# Walking through a minibinder interface on a cyclic nucleotide-binding protein

The binder covers a helical patch of the target, a cyclic nucleotide-binding domain-containing protein from Bacillales, along with neighbouring loops and strands. This surface mixes leucine, proline and threonine with acidic and basic side chains.

Target sequence: MKESPPPATNNTTRSTRWAKRGADMDSIWESAYARLQQIAPIPENEWEAFRKLCSIQTVAKNAHWVRENEPVDAIAFCAKGLFRLYYATPDGGEFNKSFCSAHDFVASYGALLAGSPSHFSIQALADSLLLTVRYSDFRALYDRHPCWERLGRILVEQLYMKKELREREFLLLSAEARYLKFLERYGPLETLIPQYHVASYLGITPVALSRIRRKLT

Starting binder sequence: SKKDQKKALKKVKKSFKKKKAAKKAGDSLGTAKNNLKYWKDFEQYAKEVGDEDEADDVALEFIEAFKQ

The two are predicted to dock like this:
Amino acid sequence: MKESPPPATNNTTRSTRWAKRGADMDSIWESAYARLQQIAPIPENEWEAFRKLCSIQTVAKNAHWVRENEPVDAIAFCAKGLFRLYYATPDGGEFNKSFCSAHDFVASYGALLAGSPSHFSIQALADSLLLTVRYSDFRALYDRHPCWERLGRILVEQLYMKKELREREFLLLSAEARYLKFLERYGPLETLIPQYHVASYLGITPVALSRIRRKLT
Amino acid sequence: SKKDQKKALKKVKKSFKKKKAAKKAGDSLGTAKNNLKYWKDFEQYAKEVGDEDEADDVALEFIEAFKQ
């Protein structure tokens, strides 16, 4: 009979902007496969099974993929774009925990593991495109082929290292040294990220960041 | 003009290349200085382009290239 049902509303909301870039979904899928293959070997038939579980979701600049206190059920691969992950306080303060861009995995992973609403928001800072998969569907792949558990383990190990490095930087480094580490990791993002988002990520005021930047020039 | 855009983009590519080279050499200060130059050059490029979406797309390409 007919193939699987069409993706939900993703195709009807897809911007002509992506069509103008000349990129097509075949190229996006090939790039995603190549990226996952850099992490763990994935047989082509396993990749096709994973791909069939995925949905394509566009997130317009400034829109949220995940909102604090809302339920979550998916993980994503960022095919294009830029996101910030941030906590908000009741008085409206925002604290950027992380940034994600093309070829990064994006999720409120702690909430998925705990079965709880998300403790933070995930917001696009540029027009973005995600390949999303329901977490339960991804976990079911673990019983299908060992490559998925291997991939999952390595991704969590990489996440652990990222979190450990950030914690150590906060505990041991000056604000200037933390900015230098930020530039090594995220430097080009400054063209898309306002200075106050960088200051928030570094745990300093925008004035303090301005002083540090002036000193380096 | 299109000539001005190409000239500005050439400066962006030059400072980006220097930043990447400094990163590979483990030169943290050099990485930071060339990143600030890249930022300045990119802001000028974005001004010449005028189209925010086009400038964003180019910025995203450099962001991806830097991760490697």

All structures and binding effects described here are computed, not measured.

The binder has 68 residues. Its helices 1 and 2 meet the target's stretch from Leu183 to Thr191, while helix 3 runs from the target's Arg17 and Lys61, past Leu192, to Asp104. Each mutant is made from, and compared with, the current lead, meaning the best design so far.

Mutant 1. Introducing F66V/K67H into the binder lowers its predicted affinity. In the lead's helix 3, Phe66 rests against target Glu184 and Pro188, while Lys67 hydrogen-bonds to target Ser101 and the Ala102 backbone and forms a salt bridge with Asp104. The mutant cannot be placed reliably, but both replacements are shorter and histidine is mostly uncharged, so packing and charge pairing may both suffer. The starting design remains the lead.

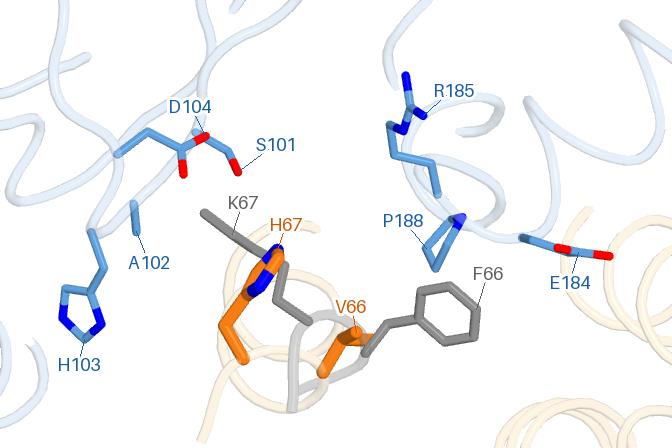
F66V/K67H overlaid on the lead's pose near target Ser101, Asp104, Glu184 and Pro188, with old side chains gray, new ones orange and target residues blue. In every panel, a dashed line is a polar contact in that particular model; the text follows the consensus of the predictions, so the two can differ.

Mutant 2. With F42L/I63N in place, the binder is predicted to bind far more loosely. The lead's Phe42, in helix 2, touches target Thr191, and its Ile63, in helix 3, nestles among target Pro188, Leu189 and Leu192. No dependable binding mode emerges. Burying a polar asparagine among nonpolar groups is plausibly costly, although the loss of the phenylalanine ring could also be responsible. Neither mutation is kept.

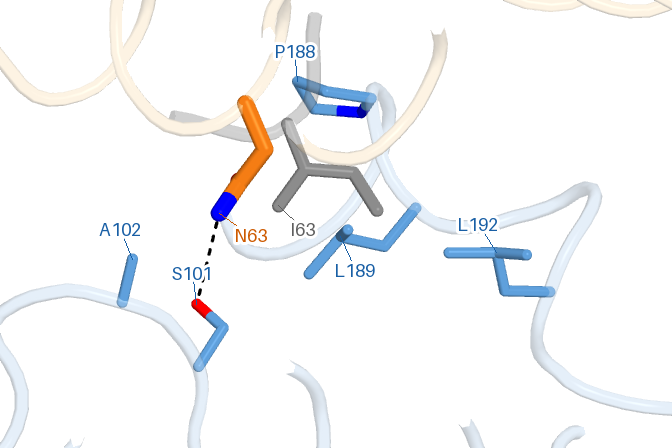
I63N beside target Pro188, Leu189 and Leu192.

Mutant 3. Due to K33W/Y38D, the modelled interaction is severely undermined. In the lead's helix 2, Lys33 only grazes target Leu216, whereas Tyr38 lies across target Pro188 and Thr191. The mutant's position is uncertain. Aspartate probably makes a poor substitute for a ring covering proline, but the bulky new tryptophan cannot be ruled out. The lead stands.

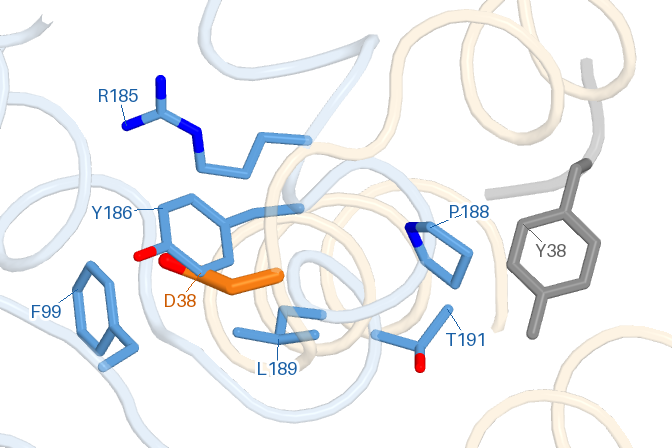
Y38D overlaid on the lead's pose near target Pro188 and Thr191.

Mutant 4. My read on F16V/L60H is a large predicted loss in affinity. Binder Phe16, in helix 1, just brushes target Pro188, and binder Leu60, in helix 3, fits against target Gly81, Ala126 and Leu192. With no trustworthy complex to inspect, we can only infer that histidine is too polar for that spot, or that valine supports the binder's fold less well. Both are discarded.

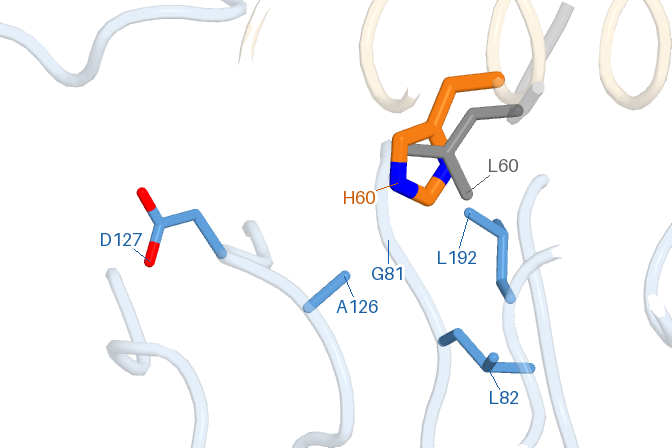
L60H among target Gly81, Ala126 and Leu192.

Mutant 5. Introducing S28Q/D53Q raises the binder's predicted affinity. In helix 2, Gln28 preserves serine's hydrogen bond to target Glu184, and its longer side chain also leans on Glu184 and Leu180. In helix 3, Asp53 touches target Arg17 but sits near the like-charged Asp127, to which the neutral Gln53 hydrogen-bonds instead. Binder Thr31 loses its packing against target Glu184. Either mutation could account for the gain, and the pair enters the current lead.

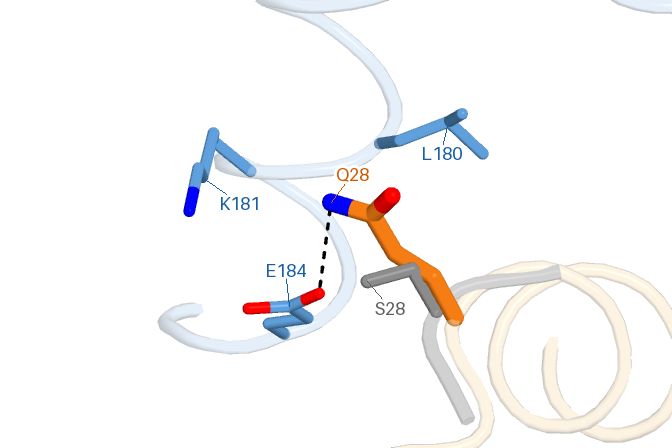
S28Q next to target Leu180, Lys181 and Glu184.

Mutant 6. Once Q28Y/A59S is made, the binder is expected to hold the target much more loosely. The pair removes the glutamine that engages target Leu180 and Glu184, and adds a hydroxyl where binder Ala59 meets target Leu192. The new contacts cannot be read with confidence. Tyrosine may be too bulky, or serine too polar beside leucine. The lead is unchanged.

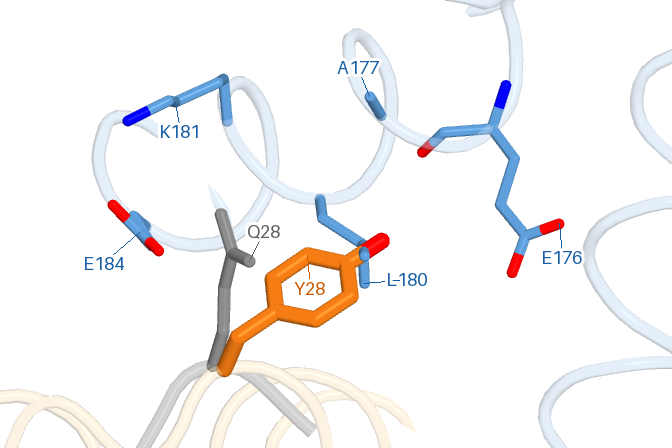
Q28Y overlaid on the lead's pose near target Leu180 and Glu184.

Mutant 7. Due to T31I/W39M, the computed interaction is greatly reinforced. In helix 2, Thr31 scarcely reaches target Leu183 and Glu184, but the larger, nonpolar Ile31 presses against both. Binder Met39 still touches target Glu190, though it gives up tryptophan's hydrogen bond to that backbone and its contact with Thr191. Binder Leu36 regains contact with target Thr217. Better hydrophobic fit is a reasonable explanation, although neither mutation is tested alone. Both are carried forward.

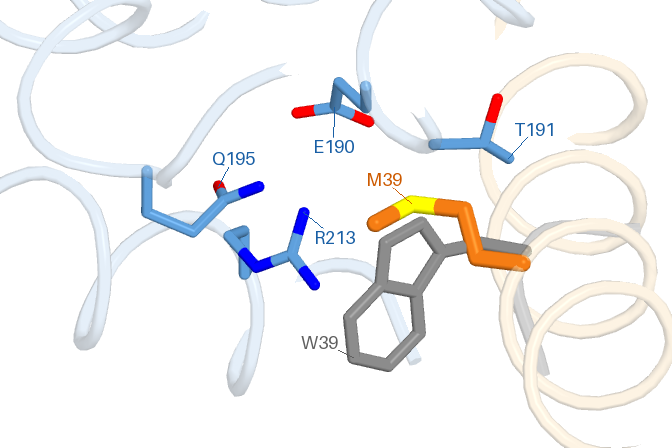
W39M near target Glu190, Thr191 and Arg213.

Mutant 8. For F16I/F42M, the prediction is a steep loss in affinity. The lead's Phe16 lies at the edge of target Pro188, and its Phe42 sits on target Thr191. The mutant has no reliable pose, and such modest contacts hardly explain so large an effect. The rings may also brace the binder's own helices. Both phenylalanines stay.

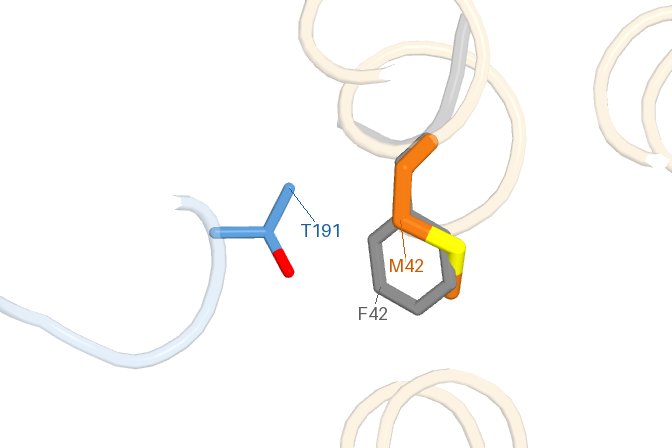
F42M beside target Thr191.

Mutant 9. Introducing K19A/M39A raises the predicted affinity. In helix 1, Lys19 hydrogen-bonds to the backbone of target Leu183 and lies along Gly187 and Pro188, whereas Ala19 makes no lasting contact. Binder Ala39 only skims target Glu190, Thr191 and Arg213. Elsewhere, binder Gln28 re-engages target Glu184 and binder Leu29 meets target Leu180, while binder Ile31 and Asn35 leave target Leu183 and Asn35 loses its bond to target Glu190. These contacts do not clearly explain the gain, though smaller side chains may let the helices settle differently. This becomes the current lead.

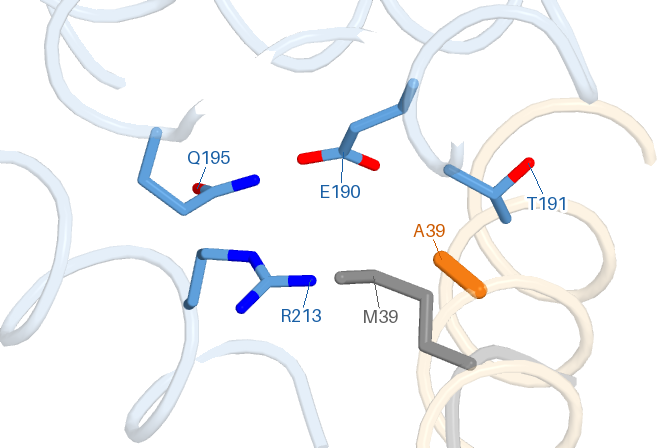
M39A near target Glu190, Thr191 and Arg213.

Mutant 10. With D56F/K67L installed, the binder is modelled as binding far more loosely. In helix 3, Phe56 touches target Ala126 and Leu192 but forfeits aspartate's salt bridge to Lys61. Binder Leu67 loses lysine's polar links to target Ser101, Ala102 and Asp104. Binder Ala32 and Leu60 also slip off target Leu183 and Gly81, respectively. Extra nonpolar surface apparently cannot repay these losses, and the pair is dropped.

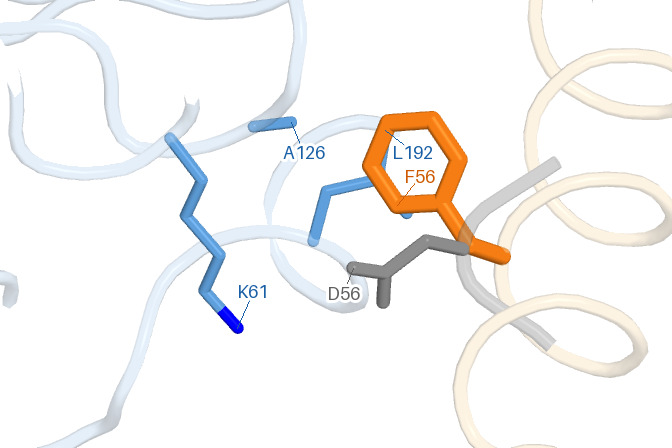
D56F among target Lys61, Ala126 and Leu192.

Mutant 11. Under Y38F/Q53D, the predicted interaction is essentially undisturbed. Binder Phe38 covers target Pro188 and Thr191 as tyrosine does, suggesting that the hydroxyl is dispensable. Binder Asp53 trades the hydrogen bond to target Asp127 for salt bridges with Arg14 and Arg17. Aspartate thus seems acceptable here, which cautions against crediting mutant 5 simply to relief of charge repulsion. The lead is retained.

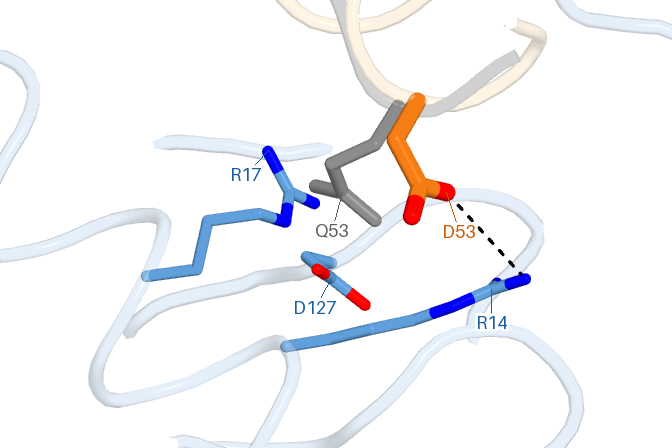
Q53D among target Arg14, Arg17 and Asp127.

Mutant 12. My read on E52R/L60F is probably no real difference in predicted affinity. In helix 3, Phe60 contacts target Gly81, Ala126 and Leu192, just as leucine does. Reversing the charge of binder Glu52 removes its salt bridge to target Lys61, and the bridge from binder Asp56 goes too. These bridges may contribute little, unless the larger ring compensates. Neither mutation is adopted.

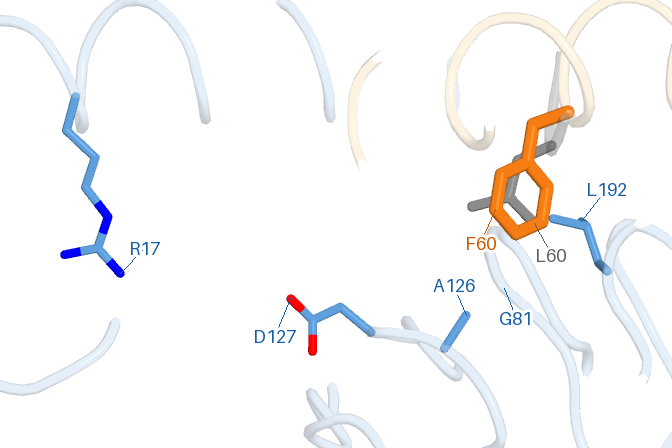
L60F against target Gly81, Ala126 and Leu192.

Mutant 13. Introducing A39E/F42L lowers the computed affinity. Binder Glu39 touches target Thr191 and pairs with Arg213, but also approaches the negatively charged Glu190. Binder Leu42 maintains contact with target Thr191, while contacts shift around target Leu180 and Glu184. Repulsion may outweigh the new salt bridge, or the missing ring may matter, since every mutant that replaces Phe42 fares worse. The lead stays as it is.

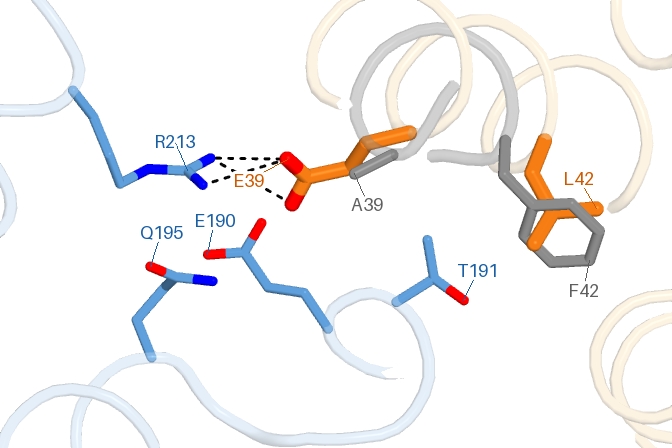
A39E/F42L near target Glu190, Thr191 and Arg213.

Mutant 14. Once E52Q/L60I is made, the binder is predicted to bind about as before. Binder Gln52 keeps only a glancing contact with target Lys61 in place of the salt bridge. Binder Ile60 withdraws from target Gly81 and Ala126 and hardly reaches Leu192. Neither the bridge nor snug packing here appears essential. The current lead is kept.

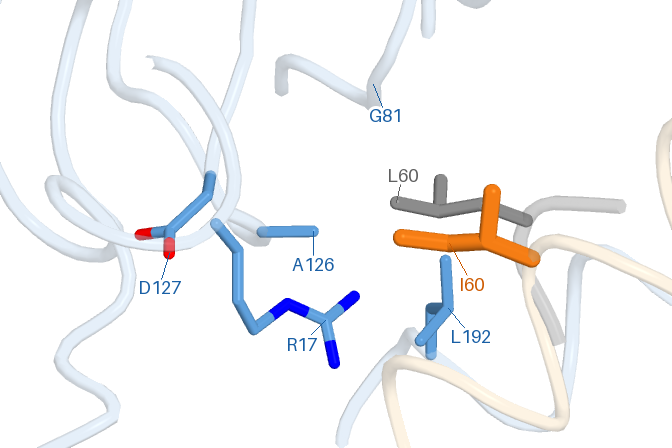
L60I near target Gly81, Ala126 and Leu192.

Mutant 15. Due to I63A/F66W, the modelled interaction is reinforced. Binder Phe66 touches only target Pro188, whereas Trp66 spreads over Tyr186, Gly187 and Pro188 and hydrogen-bonds to the Glu184 backbone, a role its ring NH allows. Binder Ala63 keeps target Leu189 but releases Pro188 and Leu192. Binder Gln28 moves from target Glu184 to Leu180, which binder Leu29 leaves. Alanine may make room for the larger ring, though their separate effects are unknown. Both are kept.

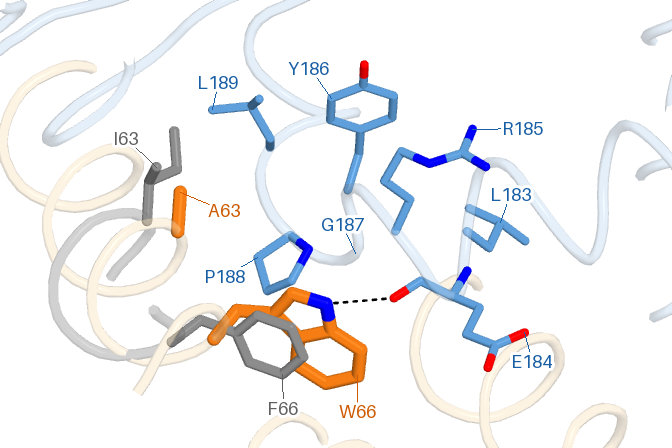
I63A/F66W beside target Glu184, Tyr186, Gly187, Pro188 and Leu189.

Mutant 15 is the best design overall. It carries K19A/S28Q/T31I/W39A/D53Q/I63A/F66W, has a confidently modelled interface, and is predicted to bind far better than the start.

Final binder sequence: SKKDQKKALKKVKKSFKKAKAAKKAGDQLGIAKNNLKYAKDFEQYAKEVGDEQEADDVALEFAEAWKQ

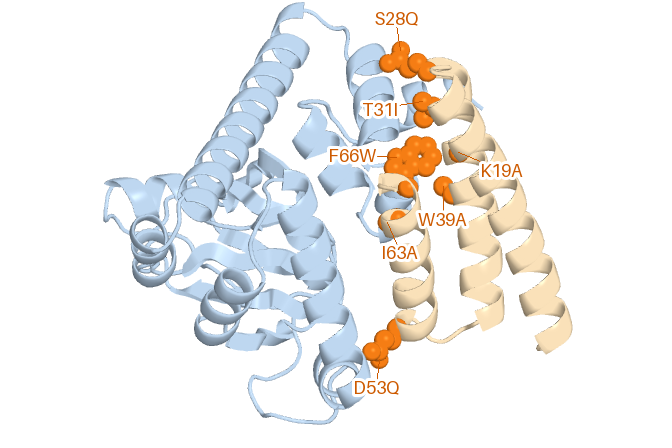
The whole final complex, with the target pale blue, the binder pale orange and side chains that differ from the start as orange spheres.

What does this target want? Because mutations come in pairs, preferences at single positions remain inferences. The predictions favor aromatic cover around target Pro188 and Thr191, supplied by binder Phe16, Phe42, Trp66 and tyrosine or phenylalanine at 38. They also favor binder Gln28 and Ile31 against target Leu180 and Glu184, and binder Lys67 reaching target Ser101, Ala102 and Asp104. Binder Leu36, never varied, adds packing around target Leu216.

Alanine suits binder positions 19, 39 and 59, and 63 when paired with Trp66. Position 60 accepts several nonpolar side chains, and 52 and 53 tolerate changes of charge. The predictions argue against removing the aromatic rings or Lys67, putting tyrosine at 28 or acids at 38 or 39, and placing polar groups at 59, 60 or 63, which face the target's leucine patch.